Replacements in a nanobody modelled against a Fibrobacter DUF5348 protein

The target was a DUF5348 domain-containing protein from Fibrobacter sp.

Target sequence: MEWKIEVETNCGYRINGYPLRFRIGERCLEILEIEDRWFSKGFCYFKVFTDNAKHYILKRSADTGIWSAWEVRVNS

Starting nanobody, numbered sequentially along the chain: QVQLQESGGGLVQAGGSLRLSCAASGSIYSIGMAGWYRQAPGKQRELVAHSFDDDDIEYADSVKGRFTISRDNAKNTVYLQMNSLKPEDTAVYYCNAVVFMGDGTLDEYWGQGTQVTVSS

A model of the two together, with the target as the first chain:
């Protein structure tokens, strides 16, 4: 399930900032650890562990600045 | 019950080529994100190549122009073509994938690893 999300970063409006927290609907999630990150020409991706003990992939479009999230189950 | 199985590793002379395969077995609908990582003795695991949801690809600087990640979605398999191999490429190579399970969930798996040894 893909969510469109709002993300607060350490750099405000800078394109290469790291995510600190994000919101899915009314639920705000603090990022406790960035477990991995990947950068392509068009997108930045972050695998994160959050304060609700879940893992997410966060994706930011370089063109639009829009962020998306998917919950990922690990060690299934 | 999903497993990732790497194959294609082995011993090769410097300048040679190898092709690694990572086949996802079990009940999945498709591979989403997938990548190859490597770990040499005494070093941290590092990204080698990554293929994203929309076919965006990232390579580590040390392998650009020599390695190519690709996938065959019909076979649920990810490949790493390694050309112009150097002794510095010697490592255990691991496949990682985030897969769609068909019930709306995403699951992450790691392979067991395959040894690549490049002799001078």
């Amino acid at each position: 399930m893909e969510w469109k999300i709002e993300v607060e970063t350490n750099c405000g409006y800078r394109i290469n900032g790291y995510p600190l927290r994000f919101r899915i609907g009314e639920r705000c999630l603090e990022i406790l650890e960035i477990e991995d990150r990947w950068f392509s020409k068009g997108f930045c991706y972050f695998k994160v562990f959050t304060d609700n003990a879940k893992h997410y992939i966060l994706k930011r479009s370089a063109d639009t600045g829009i962020w998306s999230a998917w919950e990922v189950r690990v060690n299934s | 019950q999903v497993q990732l199985q790497e194959s294609g590793g082995g011993l090769v002379q410097a300048g040679g080529s190898l092709r690694l395969s990572c086949a996802a077995s079990g009940s999945i609908y498709s591979i989403g994100m997938a990548g190859w990582y490597r770990q040499a003795p005494g070093k941290q695991r590092e990204l080698v190549a990554h293929s994203f949801d929309d076919d965006d690809i990232e390579y580590a600087d040390s392998v650009k122009g020599r390695f190519t990640i690709s996938r065959d979605n019909a076979k649920n398999t990810v490949y790493l073509q390694m050309n112009s191999l150097k002794p510095e490429d010697t490592a255990v190579y691991y496949c990682n994938a985030v897969v769609f399970m068909g019930d709306g969930t995403l699951d992450e798996y790691w392979g067991q690893g395959t040894q690549v040894t490049v002799s001078s």

All structures and changes in binding came from a computational assessment of predicted interfaces, and none was measured.

The first candidate, H50D/G104L, was predicted to diminish binding greatly. In the starting nanobody, His50 of CDR2 lay against the target's Trp38, and Gly104 of CDR3 formed a backbone hydrogen bond with the target's Met1. The candidate had no reliable pose, so its contacts were unknown. A carboxylate may have suited the tryptophan poorly, or leucine may have restricted the loop. The starting sequence remained the working design.

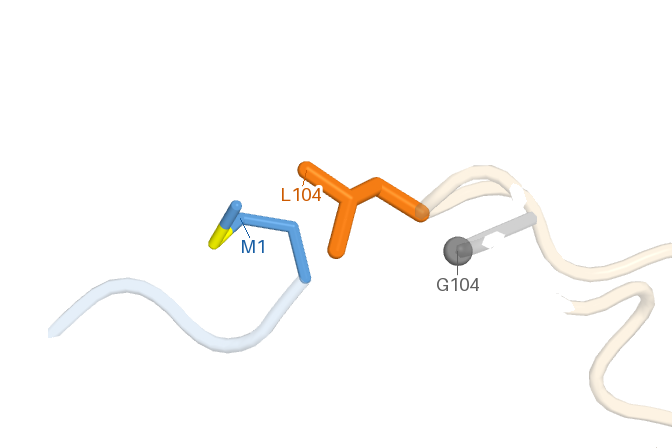
G104L on the earlier pose near target Met1, with the old side chain gray, the new one orange and the target blue. Here and below, any dashes link polar atoms that lie close in one sampled model; the discussion ignores those that don't recur across predictions.

F52T/L106M was predicted to be tolerated, with little change. In CDR2, Phe52 had touched the target's Trp38, Ser40 and Tyr45, whereas the smaller threonine reached only Tyr45. In CDR3, Met106 lost leucine's contact with target Val72 but kept the packing on Trp70 and the backbone bond to Arg73. Some packing here appeared dispensable, but the candidate was not adopted.

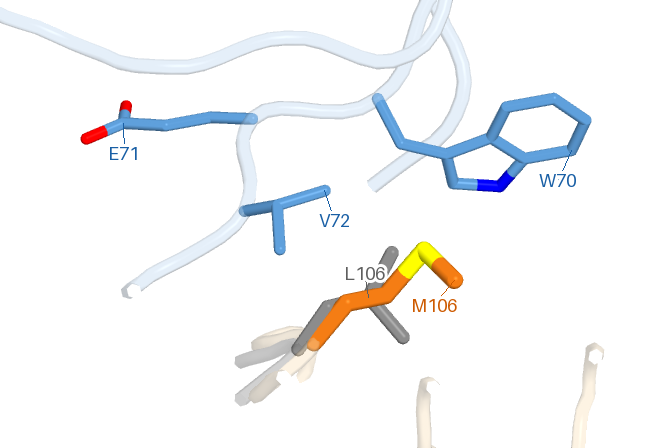
L106M beside target Trp70, Glu71 and Val72.

For E58L/E108D, the predicted effect was negative. Glu58 in CDR2 had rested on the target's Trp38 and Phe39 and hydrogen-bonded to the Phe39 backbone, which a leucine side chain cannot do. Glu108 in CDR3 had formed a salt bridge with target Lys47 and packed on Lys47 and Val74; aspartate kept the charge with less reach. No dependable pose emerged to separate these effects.

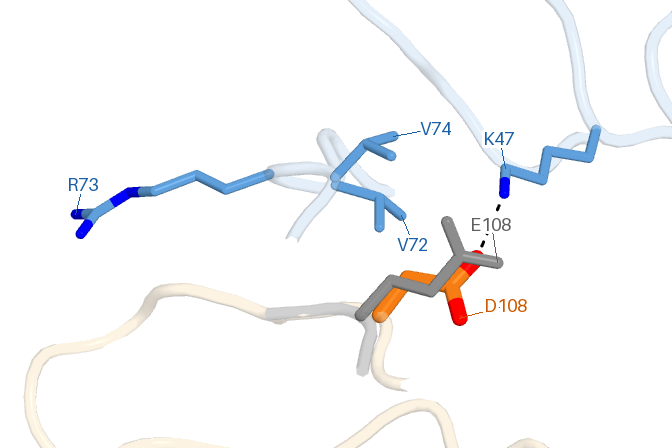
E108D among target Lys47, Val72, Arg73 and Val74.

M33R/D56G was predicted to destabilize the complex severely. Met33 in CDR1 had covered the target's Trp38, Tyr45 and Ile57, while Asp56 in CDR2 had hydrogen-bonded to target Ser40 and touched Phe43. The pair brought a charge to a largely hydrophobic patch and removed a polar side chain, but the pose was too uncertain to implicate either.

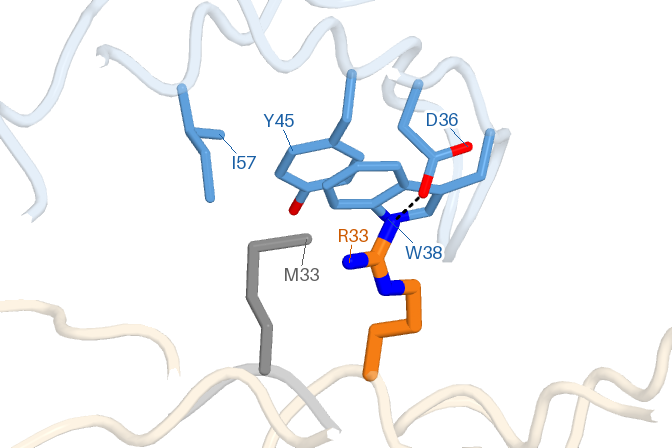
M33R with target Asp36, Trp38, Tyr45 and Ile57.

A large loss of binding was also predicted for M33I/D54Y. Isoleucine remained hydrophobic but was shorter and more rigid than the methionine that had reached the target's Trp38, Tyr45 and Ile57. Asp54 in CDR2 had no persistent target contact to lose. The candidate could not be placed reliably, and the cause stayed unclear.

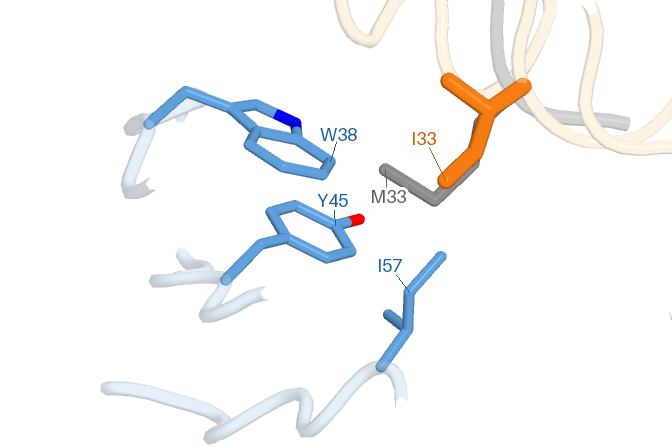
M33I facing target Trp38, Tyr45 and Ile57.

D53Y/T105Y/E108I was predicted to be highly damaging. Asp53 in CDR2 had only grazed the target's Tyr45, but in CDR3, Thr105 had hydrogen-bonded to target Arg73 and Glu108 had paired with Lys47. The replacements removed acidic groups and added bulk in both loops. Without a trustworthy pose, none could be singled out.

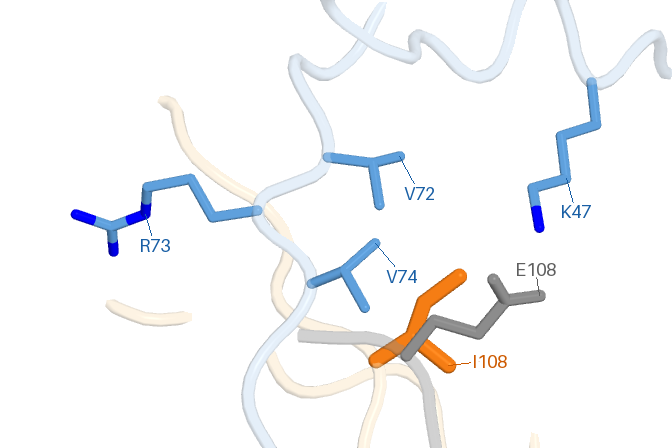
E108I near target Lys47, Val72, Arg73 and Val74.

The predicted effect of D53S/D56M was strongly negative. Both replacements took negative charge from CDR2, and methionine could not be expected to reproduce the hydrogen bond from Asp56 to the target's Ser40. Asp53 had contributed little direct contact. The arrangement of the resulting complex was unresolved.

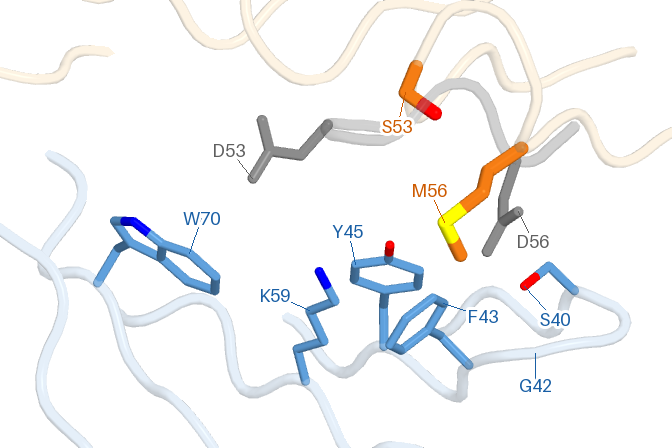
D56M and D53S on the earlier pose, with target Ser40, Phe43, Tyr45 and Lys59.

D54I/L106Y/D107R was predicted to diminish binding sharply and gave no settled pose. Asp54 had lacked a lasting contact, Leu106 had packed on the target's Trp70 and Val72, and Asp107 in CDR3 had formed a salt bridge with target Arg73. Exchanging that aspartate for arginine could have turned attraction into repulsion, although the replacement was not tested alone.

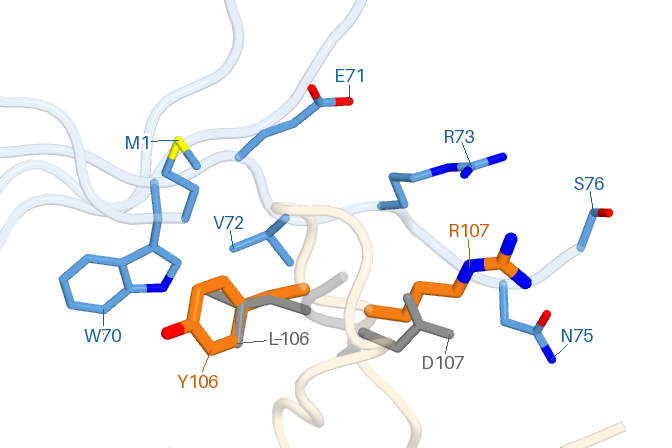
L106Y and D107R near target Trp70, Val72, Arg73 and Asn75.

With G104F/Y109P, the complex was predicted to be greatly destabilized. Gly104 had bonded to the backbone of the target's Met1, and Tyr109, at the end of CDR3, had touched target Ser76. Phenylalanine and proline both restrict the backbone more than the residues they replaced, which might have disturbed the loop, but no reliable pose was available to show this.

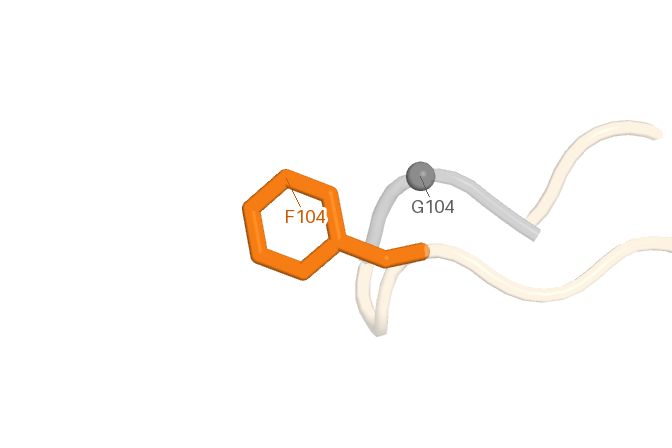
G104F on the earlier pose, with no target residue near enough to be drawn.

F52I/D53L/D56G left predicted binding essentially unchanged. Ile52 kept only Tyr45 of phenylalanine's target partners, Leu53 made no persistent contact, and Gly56 merely brushed target Ser40. The nanobody's Asp55 perhaps compensated by packing on the target's Phe43 and hydrogen-bonding to Tyr45. Asp56 was thus dispensable in this setting, but the candidate was not carried forward.

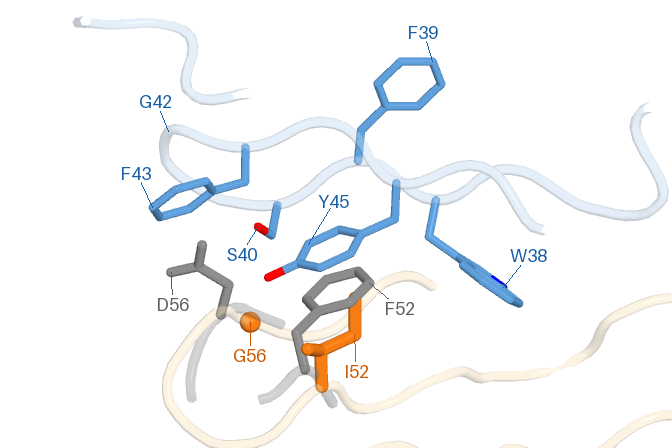
F52I and D56G beside target Trp38, Ser40, Phe43 and Tyr45.

H50S/D54L/E58D was predicted to be very damaging. His50 and Glu58 had both packed on the target's Trp38, and shortening them may have uncovered its ring or withdrawn the hydrogen bond to the Phe39 backbone. Asp54 had no regular partner. The new pose was uncertain, and the starting sequence was retained.

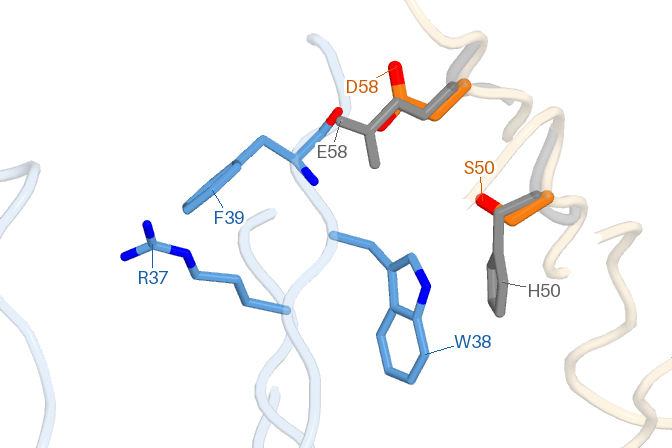
E58D and H50S on the earlier pose, by target Arg37, Trp38 and Phe39.

G32F/D56S was predicted to boost binding greatly and became the working design. Gly32 in CDR1 had made no sustained contact, whereas Phe32 packed on the target's Ile57 and Trp70. Ser56 only skimmed target Ser40 and Lys41. Elsewhere, the nanobody's Phe100 gained contact with Trp70, and its Asp53 bonded to target Tyr45 and Lys59, while its Met33 left Ile57. Burial of a hydrophobic patch by the new ring was a plausible explanation, though the replacements were not separated.

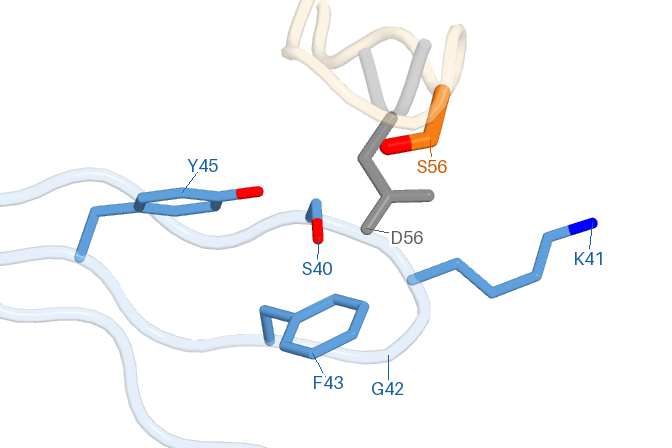
D56S next to target Ser40, Lys41, Phe43 and Tyr45.

The predicted effect of G104S/L106G on this new design was neutral, and it was not kept. Ser104 preserved the backbone bond to the target's Met1 and added packing there. Gly106 lost leucine's packing on target Trp70 and Val72 but retained the backbone bonds to Glu71 and Arg73, while the nanobody's Val98 picked up Val72. This suggested that CDR3 relied substantially on main-chain pairing with the target strand.

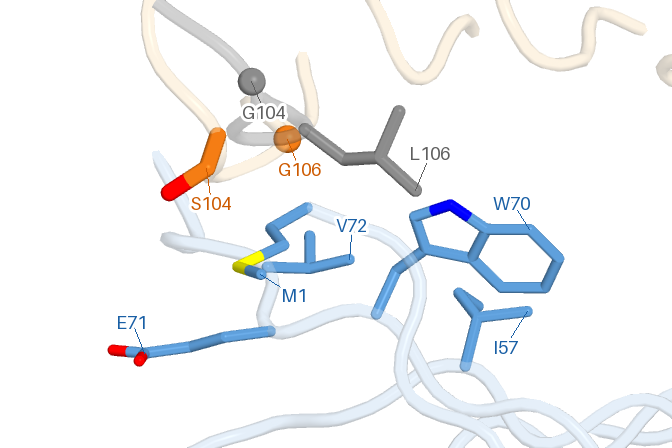
L106G and G104S with target Met1, Ile57, Trp70, Glu71 and Val72.

F52H/D53F/V98I was predicted to destabilize the complex and was set aside. His52 kept the target's Trp38 and hydrogen-bonded to Asp36, but lost Phe39, Ser40 and Tyr45. Phe53 packed on target Trp38 and Tyr45 in place of aspartate's hydrogen bond to Tyr45 and salt bridge with Lys59. In CDR3, position 98 moved from target Ile57 to Lys47 and Val72. The nanobody's Tyr37 and His50 also lost hydrogen bonds to Trp38, so the new packing may not have repaid the combined losses.

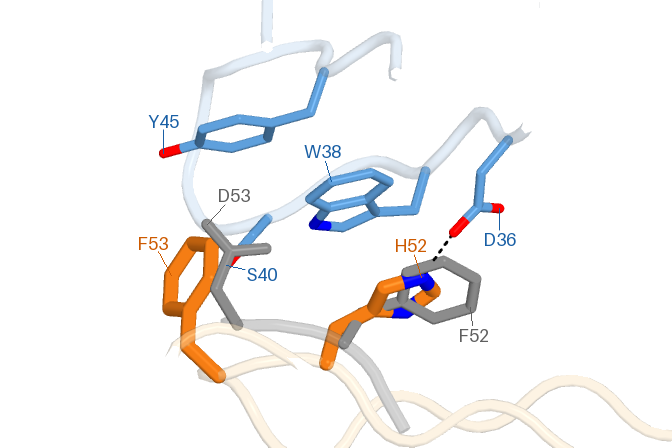
F52H and D53F near target Asp36, Trp38, Ser40 and Tyr45, with the old binder laid onto the new pose.

M33R/V98I/T105Y was predicted to be advantageous and became the working design. Arg33 gave up methionine's contact with target Tyr45 but still lay on Trp38 and formed a salt bridge with Asp36, a pairing suited to its long chain and charged tip. Ile98 kept target Ile57 and added Lys47. Tyr105 exchanged a hydrogen bond to target Arg73 for packing on Glu71 and Arg73. The nanobody's Asp54 gained hydrogen bonds to target Ser40 and Lys41, although its Tyr37 and His50 lost theirs to Trp38. Each replacement had appeared in a poorer candidate, so their effects seemed to depend on context.

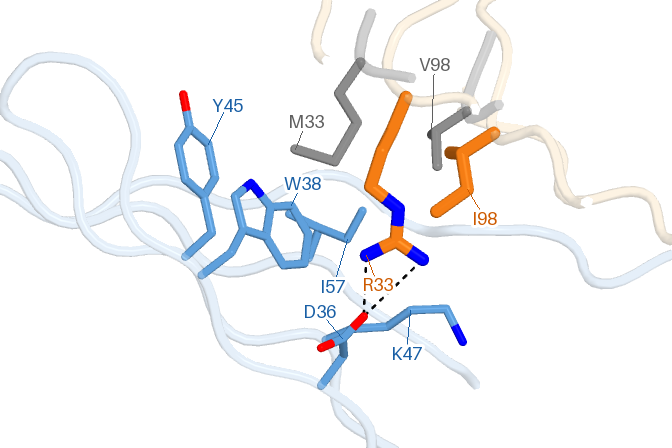
M33R and V98I among target Asp36, Trp38, Tyr45, Lys47 and Ile57.

D54Y/D107L was predicted to diminish binding and was not adopted. Asp54 had been engaging the target's Ser40 and Lys41, whereas Tyr54 held no lasting contact. Leu107 still touched target Arg73 but lost the salt bridge and a hydrogen bond to Asn75. These polar losses probably outweighed the new contacts that the nanobody's Phe52 and Asp53 made around Ser40.

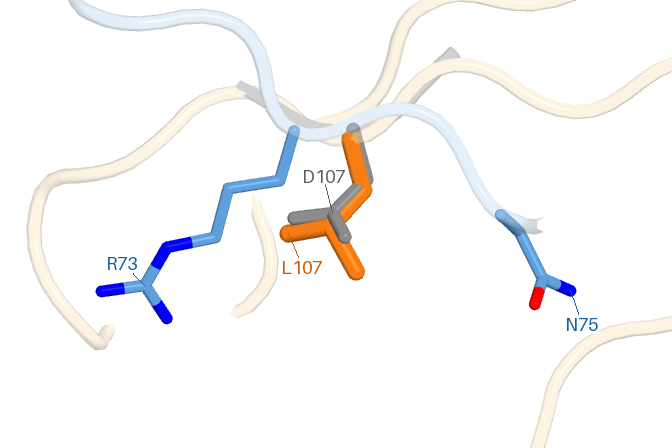
D107L beside target Arg73 and Asn75.

For R33N/G104V/L106N, the predicted effect was strongly negative, with no credible pose. Asn33 could not reproduce the salt bridge to the target's Asp36, Val104 added branching next to the backbone bond with target Met1, and Asn106 put a polar group where leucine had met target Ile57, Trp70 and Val72. Any of these might have contributed.

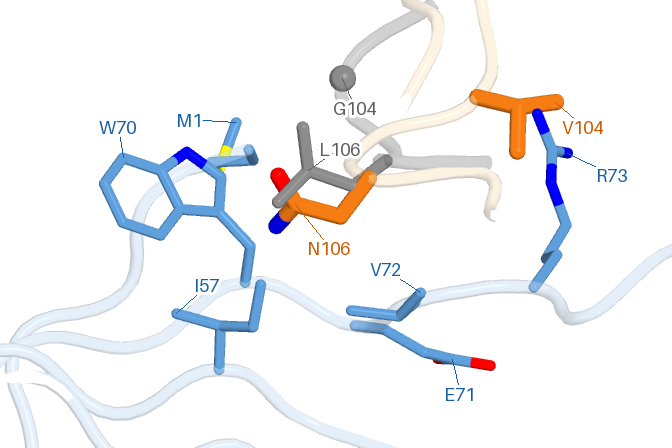
L106N and G104V on the earlier pose, near target Met1, Ile57, Trp70 and Val72.

F52L/E108L was predicted to stabilize the complex and was adopted. Leu52 kept phenylalanine's contact with the target's Trp38 and added Ser40. Leu108 traded the salt bridge with target Lys47 for packing on that residue, presumably along its hydrocarbon chain, and preserved the backbone bonds to Arg73 and Asn75. The nanobody's Asp54 and Ser56 gained hydrogen bonds to the backbone of target Lys41, while Ser56 lost its bond to Ser40. The salt bridge was therefore dispensable here, although neither replacement could be credited alone.

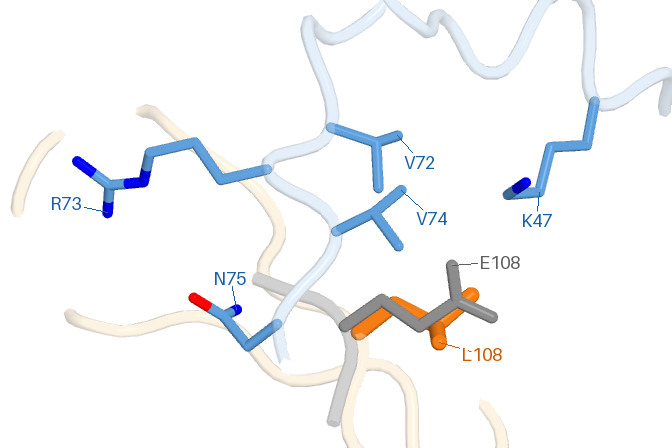
E108L with target Lys47, Val72, Arg73, Val74 and Asn75.

This candidate, carrying G32F/M33R/F52L/D56S/V98I/T105Y/E108L, was the best overall. Its interface was confidently modelled, and it was predicted to bind far better than the starting nanobody.

Final sequence: QVQLQESGGGLVQAGGSLRLSCAASGSIYSIFRAGWYRQAPGKQRELVAHSLDDDSIEYADSVKGRFTISRDNAKNTVYLQMNSLKPEDTAVYYCNAIVFMGDGYLDLYWGQGTQVTVSS

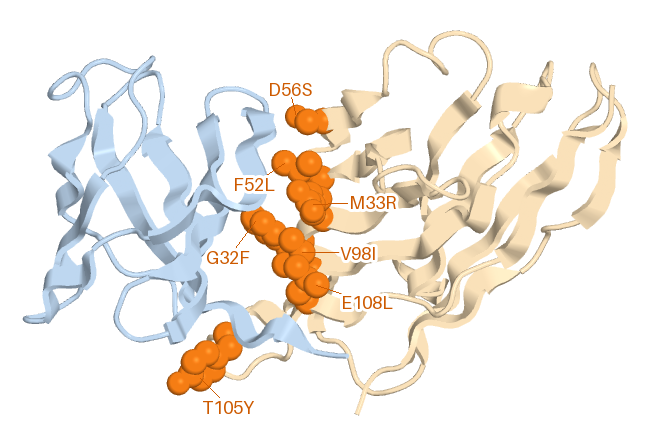
The final complex, with the target pale blue, the binder pale orange and side chains differing from the start as orange spheres.

Overall, the predictions favored a CDR3 whose backbone, at positions 106 and 108, paired with the target strand from Glu71 to Asn75. Around it, the preferred nanobody had Tyr105 against the target's Glu71 and Arg73, acidic Asp103 and Asp107 facing Arg73, and Leu108 on Lys47. The target's hydrophobic Ile57 and Trp70 patch was best covered by aromatic residues at nanobody positions 32 and 100 and aliphatic ones at 98 and 106. Arg33 and Leu52 suited the target's Trp38, with the arginine also reaching Asp36, and small polar residues at 54 and 56 suited Ser40 and Lys41.

The predictions disfavored candidates with side chains larger than serine at 104, without the acid at 107, with hydrophobic or aromatic residues at 54, or with replacements of His50 or Glu58. Because every candidate combined replacements, these preferences applied to combinations and were only suggestive for single positions.